# Side-chain chemistry of a minibinder against a Pedobacter GIN domain

A protein surface that mixes exposed nonpolar groups with charged side chains poses two problems at once: a binder must cover the former and offer partners, or access to water, to the latter. The site considered here, on a putative auto-transporter adhesin head GIN domain-containing protein from Pedobacter, spreads such a mixture over β-strands and loops. The binder is a helical protein of 65 residues.

Target sequence: MKTSIKTLFASALTAIVLTSSAFTTFAKDTTPVSASAAVKFNKVVVTGNAKVVLVQGNSESVTTNDELSANTTVQQKGYTLYINSTESSPATIYVNVKDLQRIDASNTAQVKTRGNFDLAVLQIFLKDGAKANVNAKVGSLYTDMKDQSDLKLSGSSAEHSLVRNDVSKLNLNDFVIAKL

Starting binder sequence: QEELSPEEEEQIRIYFKHFLEYYARKGGSREEAYRRFREFIEDNGGDEAIEFMLELIEEAEAADQ

Predicted complex (target, then binder):
């Protein structure tokens, strides 16, 4: 098999329902969606029209600013957290993650970071009409954008590998390549 | 025969460097850096990338002795 850097970014998605408990330091205004004291994740996959806010912390947890809905699912398989919503007005899902490595968003999902992420590596995969707004300092950043996806990057990386089609929207105005 | 190109090998070395530097800066252990690098390559790479990653980790472990 002739492999390239593209082989490093191929992945298979398998959905298995796992309940995760979070070690949490959240304020009283949020309600845990899933709780697992021992389960870690470093990849987040967002589908449907889900709205996700990623926050870097010392532990992994998932909370929401509203009631759980039957049309919103949060599942973990291995180290990957899967979030889907088909709600007409989806609640915001807050994801606390220590060592984020991958964001995958499709359909009309919306993902944004809150605060500053500091990461060794990060992969961002967007397709369909997904939108992401990511602020991070990254050693090696890989970005793959398809269809009418939309990304705003802020912060810096030592290296940035970018693959995108003609119709995707990419804003790099607040993003710099910083030699390390 | 199926082998990584020199460019692919160099990219994997760069990933390893970033994991090592990140965990050193954060006060983490080298073992934590190896584990996160392994997770990253195993989730994204094929057999050749995994084999090369294991060689890099073994070389780094030997150099620490």
């Amino acid at each position: 098999m002739k492999t390239s850097i593209k082989t490093l970014f191929a992945s298979a998605l398998t959905a298995i329902v796992l309940t995760s408990s979070a070690f949490t330091t959240f304020a009283k205004d949020t309600t845990p969606v899933s709780a697992s004291a021992a389960v870690k994740f470093n990849k987040v996959v967002v589908t449907g029209n889900a709205k996700v806010v990623l926050v870097q912390g010392n532990s992994e947890s998932v909370t929401t600013n509203d009631e759980l809905s039957a049309n919103t699912t949060v599942q973990q398989k291995g180290y990957t957290l899967y979030i889907n919503s088909t709600e007409s007005s989806p609640a915001t899902i807050y994801v606390n993650v220590k060592d984020l490595q991958r964001i995958d968003a499709s359909n009309t999902a919306q993902v944004k970071t809150r605060g500053n992420f500091d990461l060794a590596v990060l992969q961002i995969f967007l397709k369909d009409g997904a939108k992401a707004n990511v602020n991070a300092k990254v050693g090696s950043l890989y970005t793959d954008m398809k269809d009418q996806s939309d990304l705003k990057l802020s912060g810096s990386s030592a290296e940035h590998s970018l693959v995108r089609n003609d119709v995707s929207k990419l804003n790099l105005n607040d993003f710099v390549i910083a030699k390390l | 025969q199926e082998e990584l190109s020199p460019e692919e090998e160099e990219q994997i070395r760069i990933y390893f460097k970033h994991f090592l530097e990140y965990y050193a800066r954060k006060g983490g252990s080298r073992e934590e850096a190896y584990r996160r690098f392994r997770e990253f390559i195993e989730d994204n790479g094929g057999d050749e990338a995994i084999e090369f990653m294991l060689e890099l980790i073994e070389e780094a472990e030997a150099a620490d002795q």

Every structure and binding outcome described here is computed, and none comes from a measurement.

In the starting model, the binder's first helix runs from target Ser4 and Ile5, past Val121 and Ala120, to Asp118. Its second helix meets target Lys43, Tyr79, Gln101 and Gln123. Each round makes changes to the binder, starting from the best design so far.

## Round 1. Ile14Ser + Tyr22Phe

Predicted affinity for the target after Ile14Ser + Tyr22Phe is essentially unchanged. On the first helix, binder Ile14 only grazes target Glu159, whereas serine forms a hydrogen bond to it. Binder Phe22 still lies against target Asp118, Leu119 and Ala120, but lacks the hydroxyl that bonded to the Asp118 backbone. The pose shifts, and gains and losses may cancel. Neither change is kept.

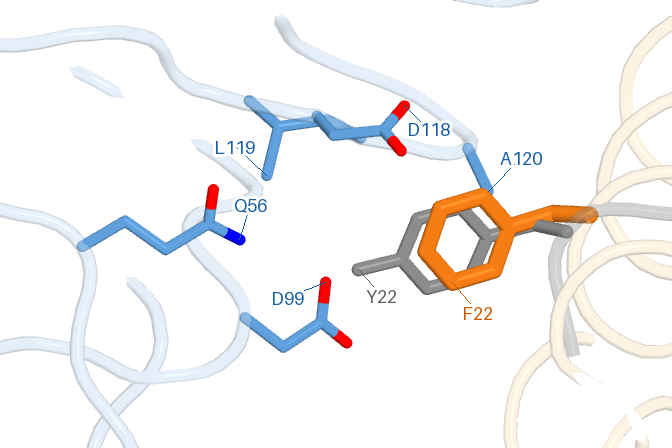
Tyr22Phe, with the old side chain in gray, the new one in orange and target residues, including Asp118, Leu119 and Ala120, in blue. Here and below, any dashes link polar atoms that lie close in one sampled model; the text counts only contacts that most of the models share.

## Round 2. Ile14Gly + Phe19Arg + Phe40Met + Glu48Gly

Modelled binding strength for the Ile14Gly + Phe19Arg + Phe40Met + Glu48Gly variant is lower than for the starting design. Binder Arg19 gains a salt bridge with target Asp99 but gives up the phenylalanine's contact with target Val121. On the second helix, binder Met40 retains target Gln101, Val121 and Gln123 as neighbours. The glycines offer the target almost nothing and may loosen their helices, although no single change can be blamed.

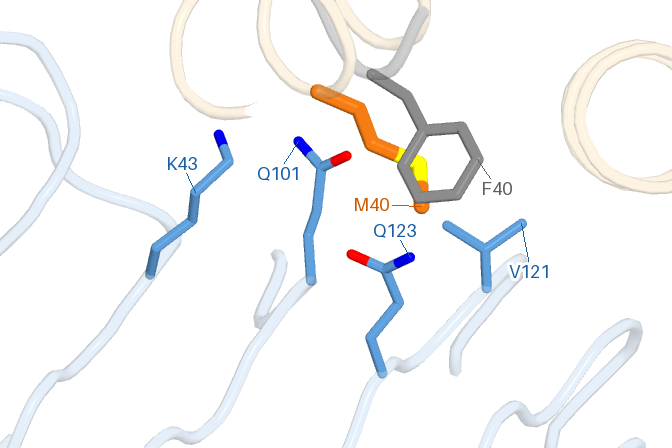
Phe40Met beside target Lys43, Gln101, Val121 and Gln123.

## Round 3. Glu2Ile + Phe19Met

Glu2Ile + Phe19Met is predicted to destabilize the complex greatly. The variant cannot be placed reliably on the target, so its contacts are unknown. Binder Glu2 lies in a loop with no lasting target partner, while binder Phe19 covers target Ala120 and Val121. Flexible methionine may be a poor substitute for a flat ring over these small nonpolar residues.

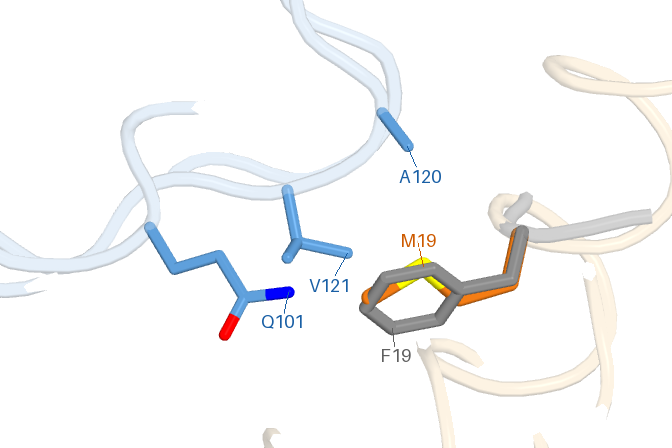
Phe19Met with target Gln101, Ala120 and Val121.

## Round 4. Gln11Leu + Glu48Met

Upon Gln11Leu + Glu48Met, the complex is expected to form less readily. Binder Leu11 keeps the glutamine's contact with target Ile5 and adds target Phe9, while position 48, on the binder's third helix, remains outside the interface. Elsewhere, target Asp99 loses its hydrogen bond with binder Tyr23 and its salt bridge with binder Arg36. These losses may outweigh the added nonpolar contact, but either change could be responsible.

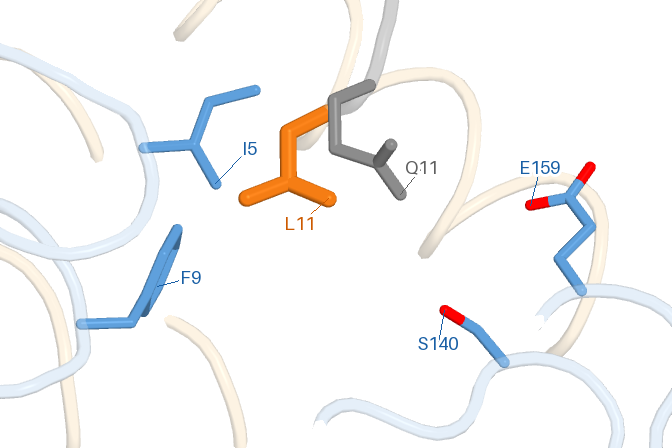
Gln11Leu among target Ile5, Phe9, Ser140 and Glu159.

## Round 5. Arg25Tyr

Computed affinity after Arg25Tyr is sharply reduced. Binder Arg25, on the first helix, forms a salt bridge with target Asp118, although it also sits near the like charge of target Lys137. Tyrosine removes the charge, and no dependable binding arrangement emerges. The attraction to the aspartate probably matters more than the repulsion from the lysine.

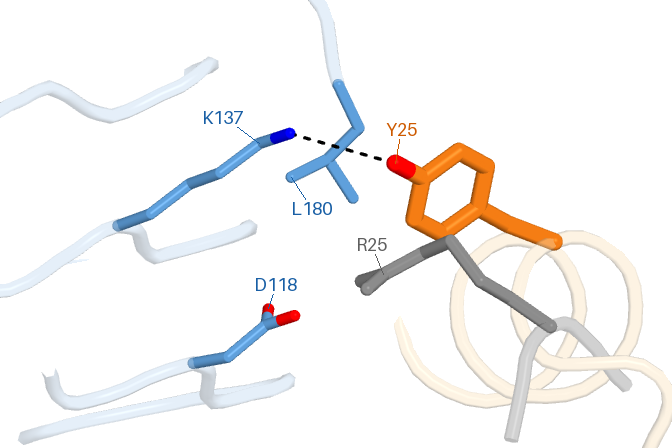
Arg25Tyr near target Asp118, Lys137 and Leu180.

## Round 6. Phe19Met + Ile41Leu

The predicted outcome of Phe19Met + Ile41Leu is a much less stable complex. Binder Ile41, on the second helix, has no persistent target contact, and the variant's position on the target is uncertain. Phe19Met has now accompanied two large losses alongside different changes, which implicates removal of the ring from target Ala120 and Val121 without proving it.

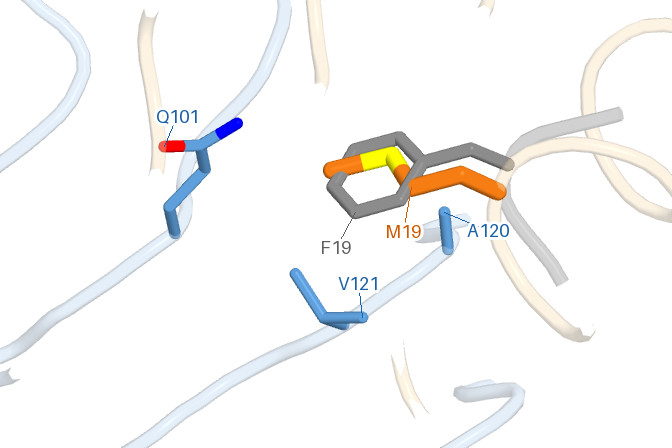
Phe19Met shown against target Gln101, Ala120 and Val121.

## Round 7. Glu2Gln + Glu3Gly + Tyr23Phe + Arg25His

Predicted binding strength for the Glu2Gln + Glu3Gly + Tyr23Phe + Arg25His variant is lower than for the starting design. The binder's two loop glutamates have no regular target partners. Tyr23Phe removes the hydroxyl that bonds to target Asp99, and Arg25His replaces the partner of target Asp118 with a shorter, mostly neutral residue. Losing that salt bridge would fit round 5, but the model is too uncertain to show the new contacts.

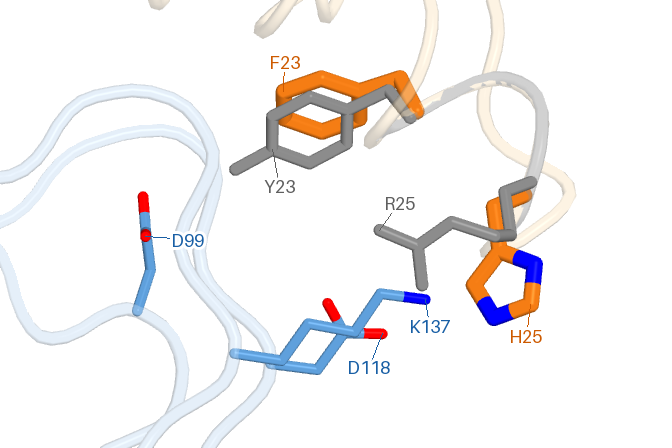
Arg25His and Tyr23Phe with target Asp99, Asp118 and Lys137.

## Round 8. Glu8Asn + Glu39Phe

Upon Glu8Asn + Glu39Phe, the modelled complex forms less readily. Binder Glu8 touches target Ser4, whereas the shorter asparagine finds no lasting partner. On the second helix, binder Glu39 hydrogen-bonds to target Asn42 and rests against target Tyr79, and phenylalanine merely brushes these residues and target Gln101. Both changes give up contacts, so either may contribute. The starting design remains the best design so far.

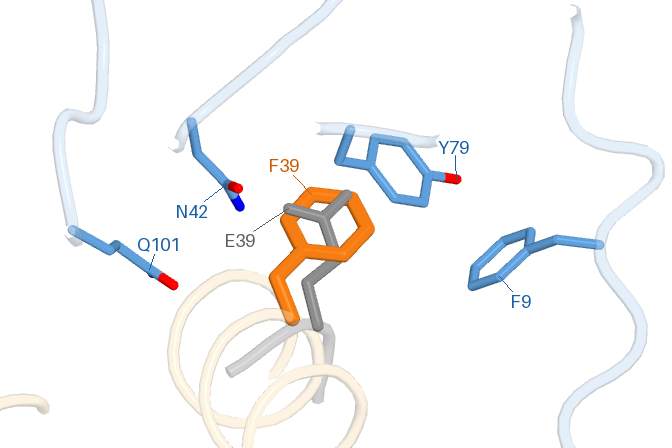
Glu39Phe near target Asn42, Tyr79 and Gln101.

## Round 9. Lys17Arg + His18Ser

Predicted affinity after Lys17Arg + His18Ser is greatly improved. Midway along the first helix, binder Lys17 makes no sustained target contact, but arginine forms a salt bridge with target Glu159. Binder Ser18 keeps the histidine's contact with target Gly139 using much less bulk. The pose shifts, and binder Gln11 gains contact with target Phe9 and a hydrogen bond to target Ser161.

Arginine's reach and a closer fit against the glycine may both help, though their contributions are not separated. Both changes are carried forward.

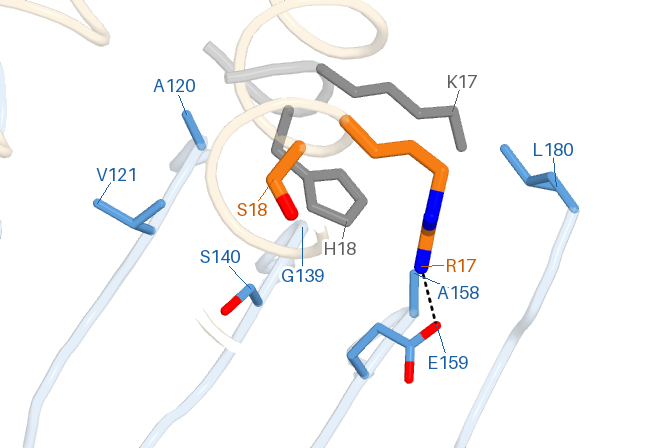
His18Ser and Lys17Arg with target residues including Gly139, Ser140 and Glu159.

## Round 10. Glu8Gln

Computed binding strength for the Glu8Gln variant is lower than for the best design so far. Binder Glu8, early in the first helix, now lies against target Ile5 and Phe9, and glutamine maintains neither contact. As the pose moves, binder Phe40 loses target Leu8, and binder Asn44 loses backbone hydrogen bonds with target Thr7 and Leu8. Because the two side chains are similar in size, the negative charge may help to position this target loop.

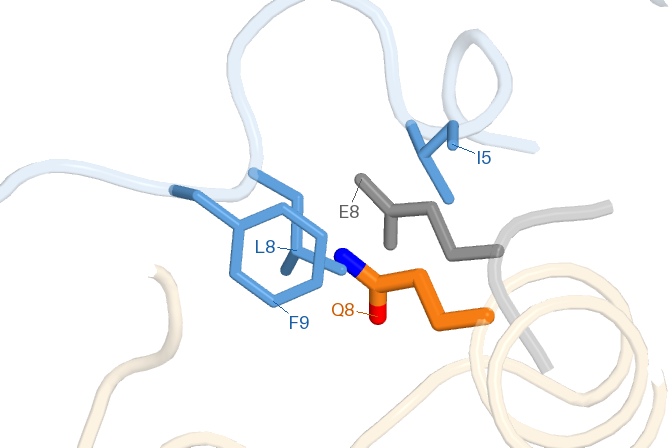
Glu8Gln beside target Ile5, Leu8 and Phe9.

## Round 11. Ile14Ser + Tyr15Phe + Phe19Tyr + Tyr22Phe

Ile14Ser + Tyr15Phe + Phe19Tyr + Tyr22Phe is predicted to stabilize the complex. Binder Ser14 replaces a nonpolar contact with target Glu159 by hydrogen bonds to that residue and target Ser140. Binder Phe15 gives up the tyrosine's hydrogen bond to target Gln123 but stays on target Val121. Binder Tyr19 still covers target Ala120 and Val121, and binder Phe22 still spans target Asp118 to Ala120.

All three rings survive, which suggests that aromatic shape matters more than hydroxyl placement. Two of these changes were neutral together in round 1, so the benefit may come from the other two or from the altered context. All four are carried forward.

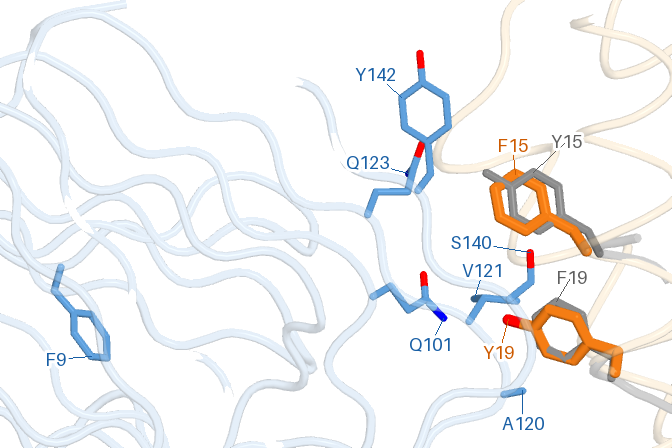
Tyr15Phe and Phe19Tyr with target residues including Ala120, Val121, Gln123 and Ser140.

## Round 12. Arg17Glu

Upon Arg17Glu, the complex is predicted to form far less readily. The salt bridge with target Glu159 disappears, binder Glu17 finds no replacement partner, and binder Ser18 loses a hydrogen bond to the backbone of target Gly139. Reversing the charge probably turns attraction into repulsion. This single change supports an important role for the arginine, which is retained.

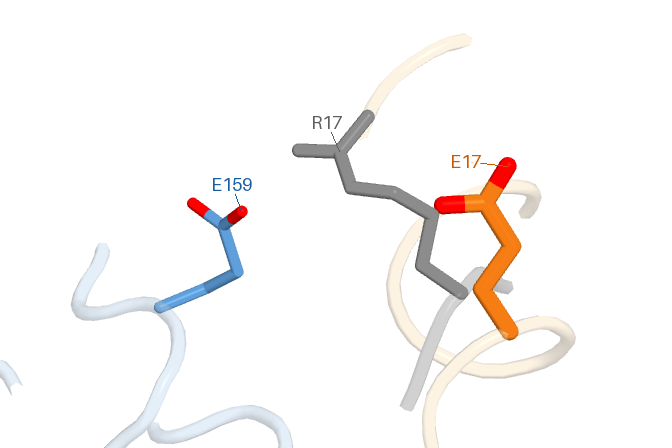
Arg17Glu and target Glu159.

## Round 13. Ser18Ala

Modelled affinity after Ser18Ala is improved. Binder Ser18 hydrogen-bonds to the backbone of target Gly139 and Ser140, and alanine sits against both without those bonds. New contacts appear between binder Ile12 and target Phe9, and between binder Asn44 and target Lys43. Alanine favours a helix and is easier to bury than a hydroxyl, which may more than repay the lost bonds. The change is carried forward.

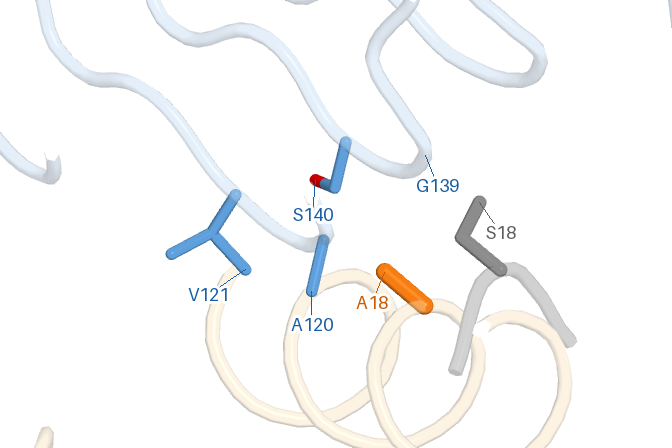
Ser18Ala beside target Ala120, Val121, Gly139 and Ser140.

## Round 14. Asp43Asn + Glu48Gln

Predicted binding strength for the Asp43Asn + Glu48Gln variant is about level with the best design so far. On the second helix, binder Asn43 keeps the aspartate's contact with target Tyr79 and adds a backbone hydrogen bond with target Lys43. Binder position 48 still has no lasting partner. The binder's first helix loses contacts with target Leu8 and Phe9, perhaps offsetting the new bond. Neither change is kept.

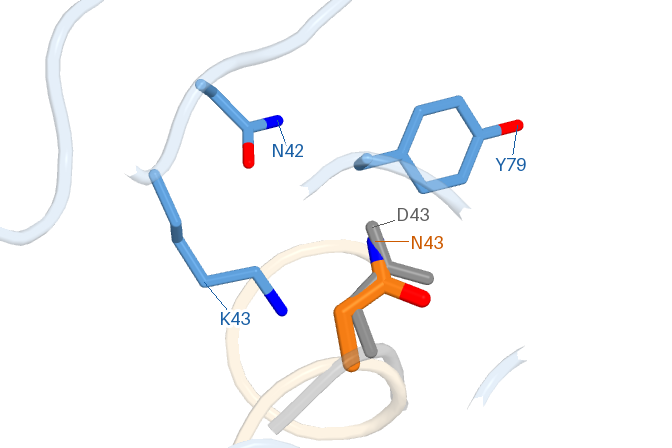
Asp43Asn with target Asn42, Lys43 and Tyr79.

## Round 15. Gln11Leu

Gln11Leu leaves the computed stability of the complex about the same. Leucine preserves the glutamine's contacts with target Phe9 and Tyr142 but cannot make its hydrogen bonds to target Ser140 and Ser161. Nonpolar burial may compensate. The loss in round 4 could therefore reflect Glu48Met or the different surroundings in that design. Glutamine stays.

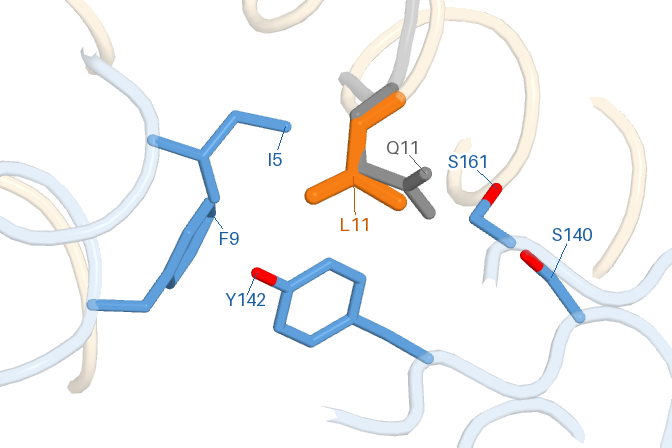
Gln11Leu among target Ile5, Phe9, Ser140, Tyr142 and Ser161.

## Round 16. Asp43Asn

Upon Asp43Asn alone, the complex is expected to form about as readily. As in round 14, contact with target Tyr79 persists, a backbone hydrogen bond with target Lys43 appears, and some contacts with target Leu8 and Phe9 lapse. A negative charge seems dispensable at this position, but the change brings no gain and is not kept.

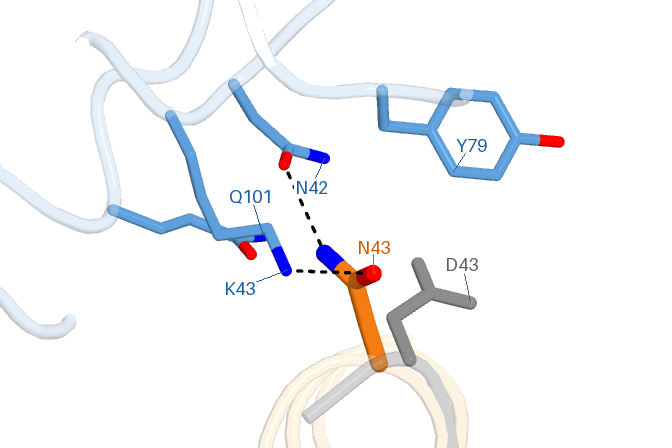
Asp43Asn near target Asn42, Lys43, Tyr79 and Gln101.

## The final design and what the target wants

The best design overall is that of round 13. It carries Ile14Ser + Tyr15Phe + Lys17Arg + His18Ala + Phe19Tyr + Tyr22Phe, has a confidently modelled interface, and is predicted to bind far better than the starting design.

Final binder sequence: QEELSPEEEEQIRSFFRAYLEFYARKGGSREEAYRRFREFIEDNGGDEAIEFMLELIEEAEAADQ

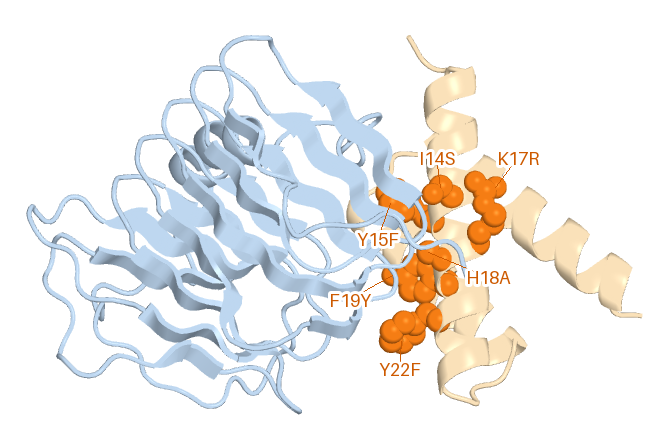
The whole final complex, with the target in pale blue, the binder in pale orange and side chains that differ from the start as orange spheres.

The predictions favour an aromatic centre flanked by positive charges. Rings at binder positions 15, 19, 22 and 40 cover the target surface around Asp118, Leu119, Ala120, Val121 and Gln123. Binder position 19 accepts phenylalanine or tyrosine, whereas every variant with methionine or arginine there fares worse, always alongside other changes. On the flanks, binder Arg17 pairs with target Glu159 and binder Arg25 with target Asp118, and the large predicted losses from Arg17Glu and Arg25Tyr argue for keeping both arginines.

Facing target Gly139 and Ser140, the predictions favour small side chains: alanine over serine at binder position 18 and, less certainly, a hydrogen-bonding serine at position 14. Binder position 8 does best as glutamate, which in the final model pairs with target Lys6, while binder positions 11 and 43 tolerate leucine and asparagine, respectively. The changes to avoid are those that remove the ring at binder position 19, neutralize position 8, or take the positive charge from position 17 or 25.